The target is the damage-inducible protein DinB from Bacteroidota.

Target sequence: MKDQGFFIDYHVWANKKVLQQLQDLTAEDWNKQLGGSFPTMKALYQHIIEAEYRWLQRWKGVPFAEIPAEMVVDGYASLQTLWLPLMDEQISIAKKRLAADPEEPLHFITGKGLHVTQPFWQTLYQVVNHGTYHRGQVTNMLRMLEKQAVGTDIFLFFRENS

Starting minibinder: MLTREELKRLVRRVIFAFVKEVKAKNGTDFYTTQELFEALKNHPEILEYFGGSDEKLKAWIMSDDDE

The two are predicted to dock like this:
């Protein structure tokens, strides 16, 4: 039976595809007030990268990490510089944990201070699901900025990598 | 008055400091929900966001789903 390592591969593939769509956004585009829970593309990606960082730290045994002061999204170049190394670590650590024991309990502290324990595989699913949710918001913002968006449905990943 | 995002950032900062204090004092990061609630209440701008309502702050903490 195929292990779930392809799931983190999908997550990174999908995020990289959308990241490529951001290359031509101007500083004005990144800062435009578009409404919603995250009013700008910059604010949305700041949230995304911080969530990615915190989950990675939890997987590394740090239950409640402080966000580094230099982790600030100013546009495409800063986002790429900050995020690509995190993606490499995500793949490496997720596959290592899956190979060791997908059911291993992971202890962490939520953003509101609650202690939680869940099997590692459920936290992997959460990371991928959270990424999918916010890519939907990014796609909507791209259309509001009159840019084209790219499809990242998981079956496209399987077809491209089959 | 804090925005929603300013609140979330302040809360995370307070929790980070609180967890460090708990570890330093007790050797573990375990604490009760009541201890967490009291730590947050020591920052009046947090409680002010909820109109001074202990009940609203506690409900927000326990909701646990704010992305």
């Amino acid at each position: 039976m195929k292990d779930q390592g392809f799931f983190i591969d999908y997550h990174v593939w999908a995020n990289k595809k959308v990241l490529q769509q951001l290359q031509d956004l101007t500083a004005e585009d990144w800062n435009k007030q578009l409404g919603g829970s995250f009013p700008t593309m910059k604010a949305l990606y700041q949230h995304i990268i911080e969530a990615e960082y915190r989950w990675l730290q939890r997987w590394k045994g740090v239950p409640f990490a402080e966000i580094p002061a230099e982790m600030v999204v100013d546009g495409y170049a800063s986002l790429q510089t900050l995020w690509l190394p995190l993606m490499d670590e995500q793949i490496s650590i997720a596959k290592k944990r899956l190979a060791a024991d997908p059911e291993e309990p992971l202890h962490f502290i939520t953003g509101k201070g609650l202690h939680v324990t869940q099997p590692f595989w459920q936290t992997l699913y959460q990371v991928v699901n959270h990424g999918t949710y916010h890519r939907g918001q990014v796609t909507n913002m791209l259309r509001m900025l009159e840019k084209q968006a790219v499809g990242t449905d998981i079956f496209l990943f399987f077809r491209e990598n089959s | 008055m804090l925005t929603r995002e300013e609140l979330k950032r302040l809360v995370r900062r307070v929790i980070f400091a609180f967890v460090k204090e708990v570890k330093a004092k007790n050797g573990t990061d375990f604490y009760t929900t009541q201890e967490l609630f009291e730590a947050l209440k020591n920052h009046p701008e947090i409680l002010e966001y909820f109109g001074g309502s202990d009940e609203k702050l506690k409900a927000w903490i326990m909701s646990d789903d704010d992305e």

All structures here are computed, so every effect on binding is a prediction rather than a measurement.

## Mutant 1: two tyrosines

What does p.Asp29Tyr + p.Trp60Tyr do to the starting binder?

Result: Predicted binding is weaker, so the start remains the incumbent. Both positions keep their backbone hydrogen bonds, and loop residue Tyr29 reaches target Pro63 and Ile109. The cost may lie elsewhere, as binder Arg9 loses its salt bridge to target Glu50.

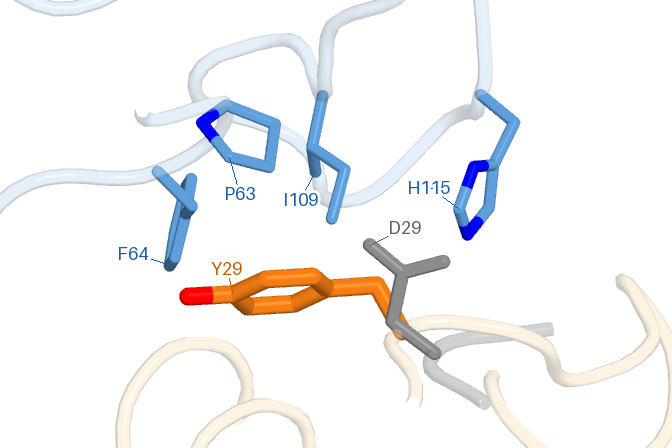
The p.Asp29Tyr site, with the old side chain gray, the new one orange, and target Pro63, Phe64, Ile109 and His115 blue. Each close-up shows one of several predicted models, with close polar atoms joined by dashes; the description keeps to bonds found in a majority of the models.

## Mutant 2: reversing a charge

How does p.Arg12Glu + p.Asp65Ser fare?

Result: It is expected to reduce affinity. In helix 1, Arg12 sits near the like-charged target Arg54. Glu12 forms a salt bridge there but lies close to target Glu50, perhaps trading one repulsion for another.

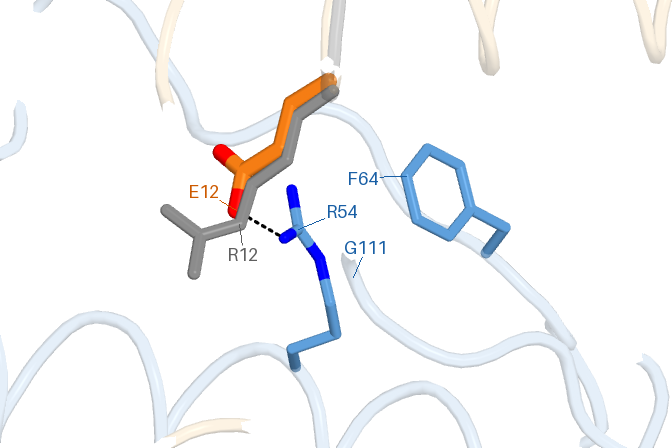
Mutation p.Arg12Glu beside target Arg54, Phe64 and Gly111.

## Mutant 3: loop neighbors

What about p.Asp29Ile + p.Phe30Arg?

Result: Predicted binding is stronger, making this the incumbent. Ile29 retains the backbone hydrogen bond to target His115 and adds a plausibly helpful nonpolar contact with Pro63. Arg30 rests against target His115, as phenylalanine does.

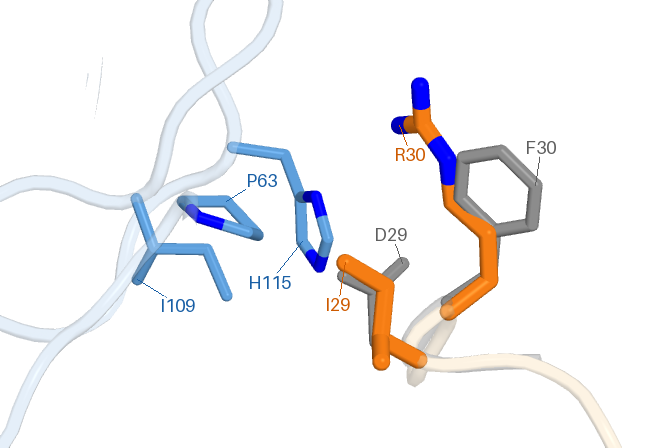
Mutations p.Asp29Ile + p.Phe30Arg with target Pro63, Ile109 and His115.

## Mutant 4: moving a ring

Does p.Phe16Asn + p.Leu36Phe help?

Result: The pair is computed to be unfavorable. Small, polar Asn16 still meets target Phe64 and Glu66 but loses Ala65, while Phe36 in helix 2 adds target Lys112. Binder Lys20 gains a salt bridge, but Arg9 loses its own and Val19 leaves target Ile109.

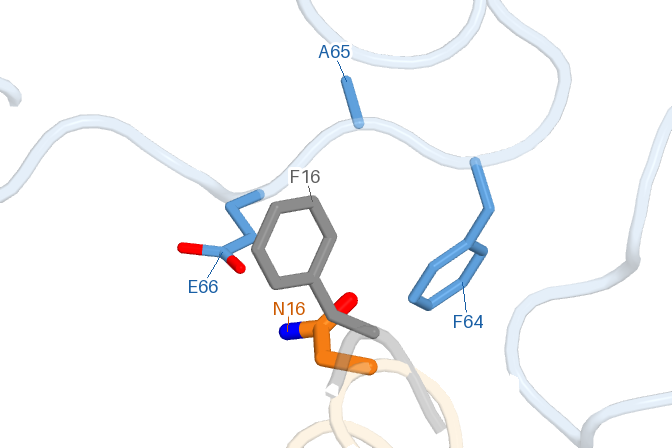
Mutation p.Phe16Asn near target Phe64, Ala65 and Glu66.

## Mutant 5: removing charges

What follows from p.Arg9Ile + p.Asp65Val?

Result: This mutant is less likely to bind, by the model. Ile9 cannot form the salt bridge to target Glu50, and Val65 slips away from target Lys112. Binder Arg12 pairs with Glu50 instead, apparently without making up the difference.

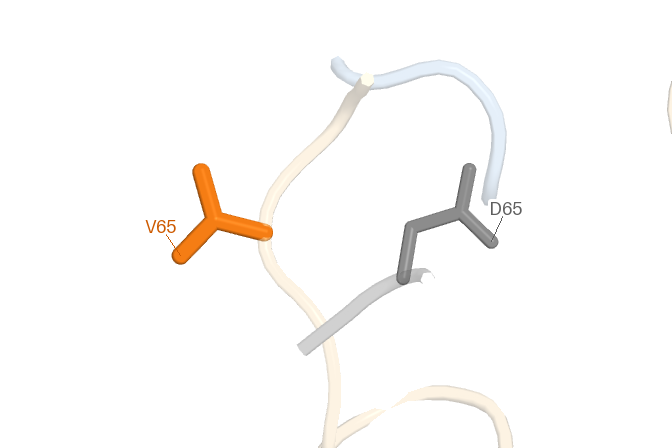
Mutation p.Asp65Val, with the old binder overlaid on the new pose and no target residue near enough to draw.

## Mutant 6: along helix 1

How does p.Arg12Tyr + p.Ile15Val compare?

Result: It is expected to enhance affinity and becomes the incumbent. Tyr12 lies against target Arg54 without charge repulsion, keeps Phe64 and Gly111, reaches Ile67 and hydrogen-bonds to the Ala65 backbone. Val15 preserves contact with target Phe64, Lys112 and Gly113. The tyrosine offers a tempting explanation, but neither mutation is tested alone.

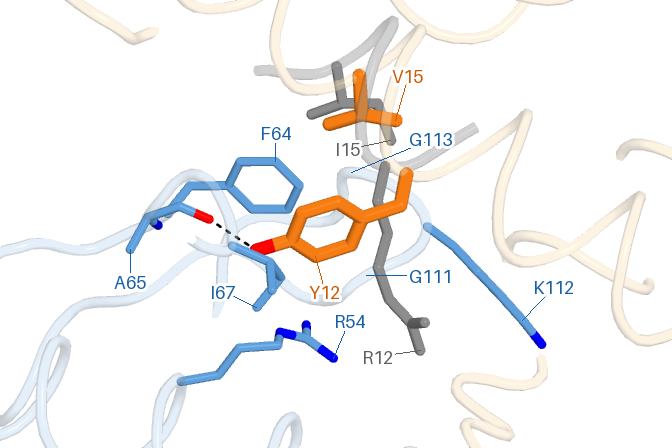
Mutations p.Arg12Tyr + p.Ile15Val among target Arg54, Phe64, Ala65, Ile67 and Gly111 to Gly113.

## Mutant 7: polar substitutions

Is p.Val11Gln + p.Tyr31His useful?

Result: Predicted binding is far weaker. Gln11 hydrogen-bonds to the target's Gly111 backbone, and His31 keeps the bond to target Gly113 while adding one to His115. These contacts do not explain the drop.

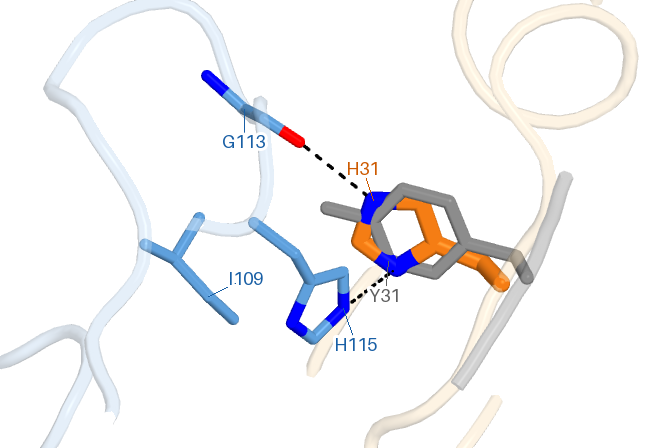
Mutation p.Tyr31His with target Ile109, Gly113 and His115.

## Mutant 8: close relatives

What happens with p.Tyr12Phe + p.Leu36Ile?

Result: The pair is predicted to impair binding greatly. Lacking a hydroxyl, Phe12 loses the hydrogen bond to target Ala65 and the contact with Gly111. Ile36 only grazes target Gly113, where leucine sits snugly. Either change could be responsible.

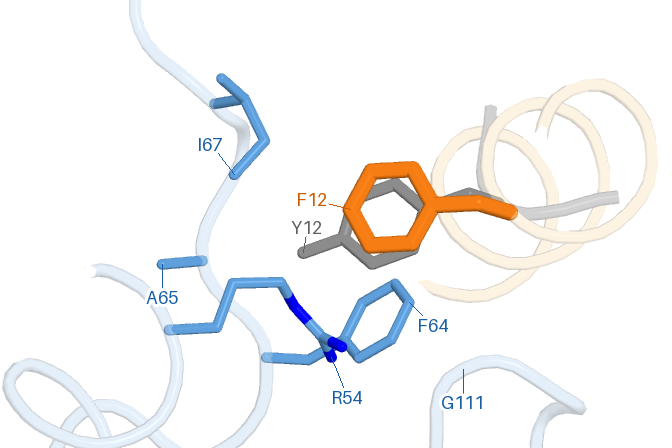
Mutation p.Tyr12Phe among target Arg54, Phe64, Ala65, Ile67 and Gly111.

## Mutant 9: tail aspartates

How does the binder take p.Asp64Asn + p.Asp65Phe?

Result: By the model, it is much less likely to bind. Both aspartates merely brush target Lys112, and the mutant cannot be placed reliably, so the cause is unclear.

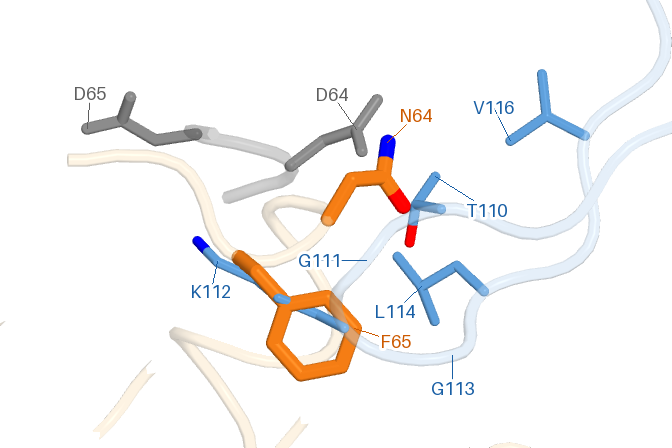
Mutations p.Asp64Asn + p.Asp65Phe overlaid on the incumbent's pose, near target Thr110 to Leu114 and Val116.

## Mutant 10: two valines

What does p.Val11Thr + p.Val15Trp bring?

Result: A large loss of affinity is expected. No dependable binding arrangement emerges. Val15 fits against target Phe64, Lys112 and Gly113, where tryptophan may be too bulky, though Thr11 could also contribute.

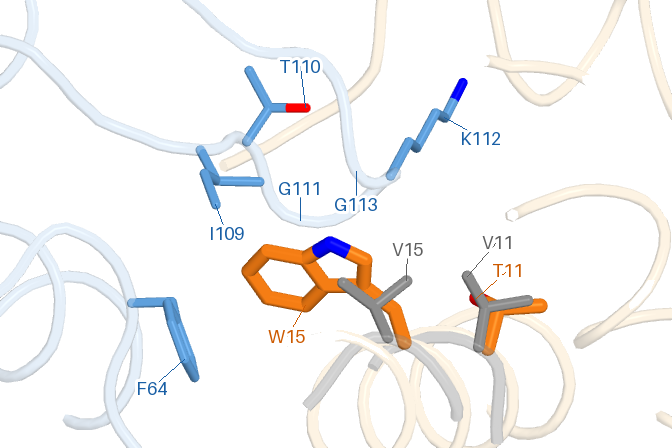
Mutations p.Val11Thr + p.Val15Trp with target Phe64 and Ile109 to Gly113.

## Mutant 11: relocating a positive charge

Does p.Phe16Lys + p.Arg30Leu suit the target?

Result: It is computed to be strongly unfavorable. Lys16 gains a salt bridge to target Glu66 but loses Ala65, suggesting that this patch prefers a ring. Position 30 stays marginal, while binder Tyr12 and Ile61 lose target Ile67 and Leu114, respectively.

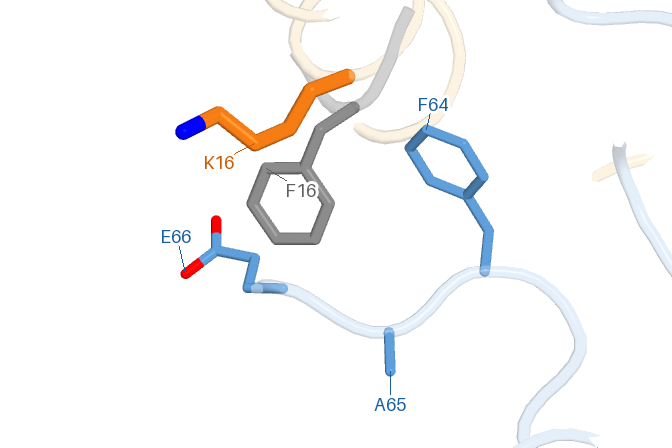
Mutation p.Phe16Lys beside target Phe64, Ala65 and Glu66.

## Mutant 12: two helices

What comes of p.Val19Pro + p.Leu36Ala?

Result: Predicted binding weakens sharply, and the model finds no trustworthy pose. Proline may distort helix 1 where Val19 meets target Ile109, and Ala36 may be too short to reach target Gly113.

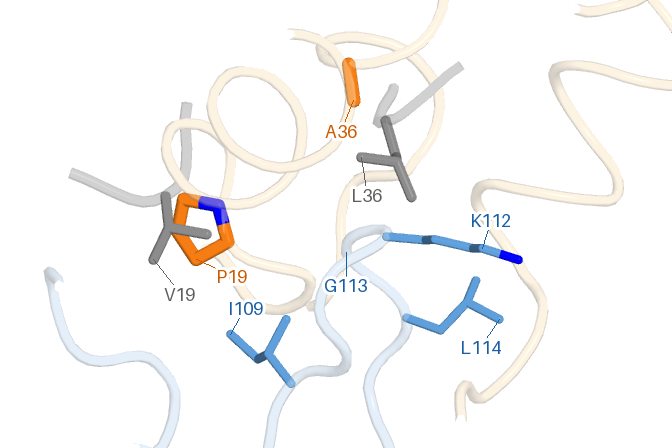
Mutations p.Val19Pro + p.Leu36Ala overlaid on the incumbent's pose, with target Ile109, Lys112, Gly113 and Leu114.

## Mutant 13: two hydroxyls

How does p.Leu40Tyr + p.Asp66Ser perform?

Result: It is predicted to improve binding and becomes the incumbent. Two peripheral positions now engage, and either may account for the gain. Tyr40 reaches from helix 2 to hydrogen-bond with the target's Lys112 backbone. In the tail, Ser66 touches target Tyr133, and its backbone hydrogen-bonds to target His47, His130 and His134.

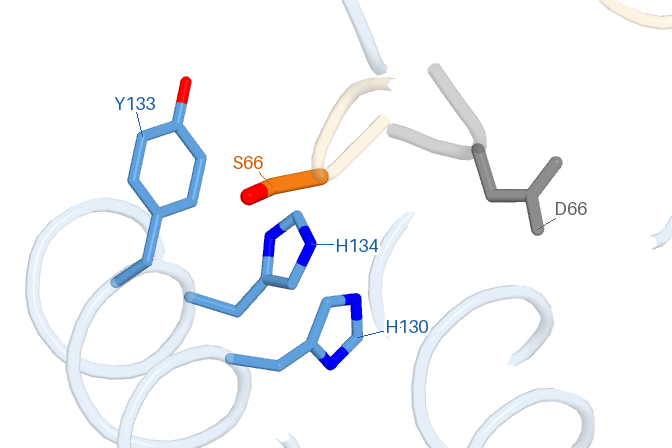
Mutation p.Asp66Ser, with the old binder overlaid on the new pose, near target His130, Tyr133 and His134.

## Mutant 14: loop and terminus

What is the effect of p.Arg30Leu + p.Glu67Ala?

Result: Affinity is expected to fall. Ala67 lacks glutamate's hydrogen bonds to target Ser37, Tyr133 and Gln137, and its contact with Phe38. Leu30 only skims target His115, and binder Ser66 loses its bond to target His130.

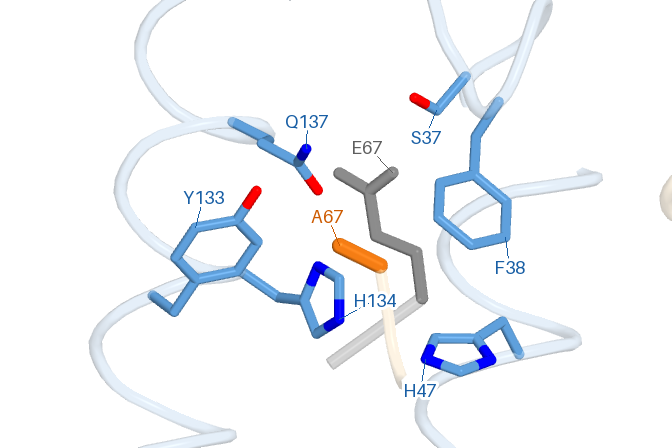
Mutation p.Glu67Ala among target Ser37, Phe38, His47, Tyr133, His134 and Gln137.

## Mutant 15: larger side chains

Where does p.Ile29Trp + p.Ser66Thr lead?

Result: Predicted binding is weaker. Trp29 gains target Ile109 but no longer lies against His115, though the backbone bond survives. Thr66 holds no lasting contact, perhaps because its extra methyl group hinders the tail's approach to the target histidines.

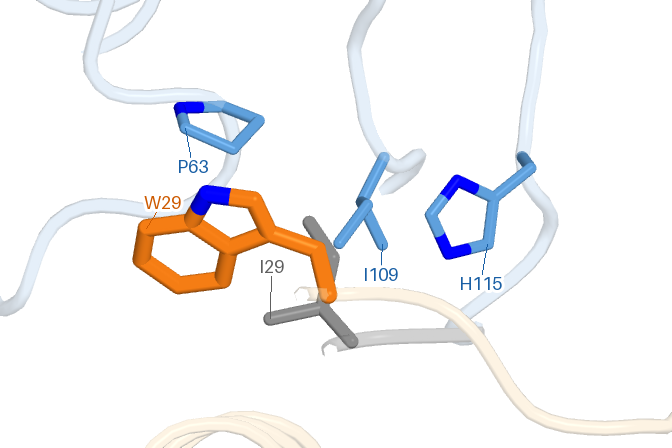
Mutation p.Ile29Trp with target Pro63, Ile109 and His115.

## Mutant 16: relocating a tyrosine

Does p.Tyr12Ser + p.Arg30Tyr change the picture?

Result: The pair is predicted to impair binding. Ser12 hydrogen-bonds to target Arg54 but gives up Phe64, Ala65, Ile67 and Gly111, probably for lack of reach. Tyr30 simply maintains contact with target His115.

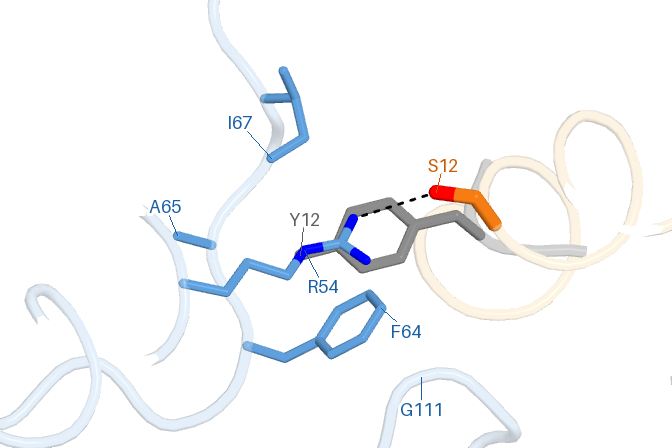
Mutation p.Tyr12Ser among target Arg54, Phe64, Ala65, Ile67 and Gly111.

## What DinB wants

Mutant 13 is the best design overall, with far stronger predicted binding than the start. It carries p.Arg12Tyr + p.Ile15Val + p.Asp29Ile + p.Phe30Arg + p.Leu40Tyr + p.Asp66Ser.

Final sequence: MLTREELKRLVYRVVFAFVKEVKAKNGTIRYTTQELFEAYKNHPEILEYFGGSDEKLKAWIMSDDSE

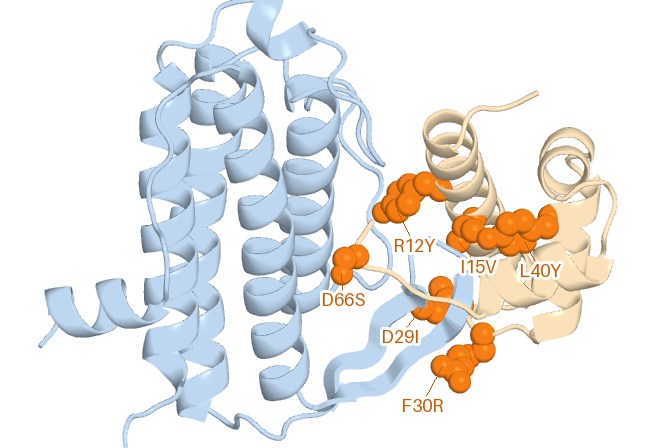
The final complex, with the target pale blue, the binder pale orange and side chains that differ from the start as orange spheres.

Because the mutations come in pairs, preferences at single positions are inferences. On binder helix 1, the predictions favor Arg9 opposite target Glu50 and a largely nonpolar face around target Phe64 and Ile109. That face uses both the ring and hydroxyl of Tyr12, compact valines at 15 and 19, and aromatic Phe16.

Along target Lys112 to His115, they favor hydrogen bonds involving backbone atoms, surrounded by nonpolar contacts. Binder Tyr31 and Tyr40 bond through their hydroxyls and Ile29 and Trp60 through their backbones, with Leu36, Ile61 and Met62 filling in. In the tail, they favor small Ser66 by the target histidines and Glu67 to accept hydrogen bonds.

The predictions argue against charge at binder positions 12 and 16, bulk at 15, proline in helix 1, replacing Leu36, and exchanging the charged residues at 9, 65 or 67 for nonpolar ones. A new salt bridge or hydrogen bond does not by itself ensure stronger predicted binding.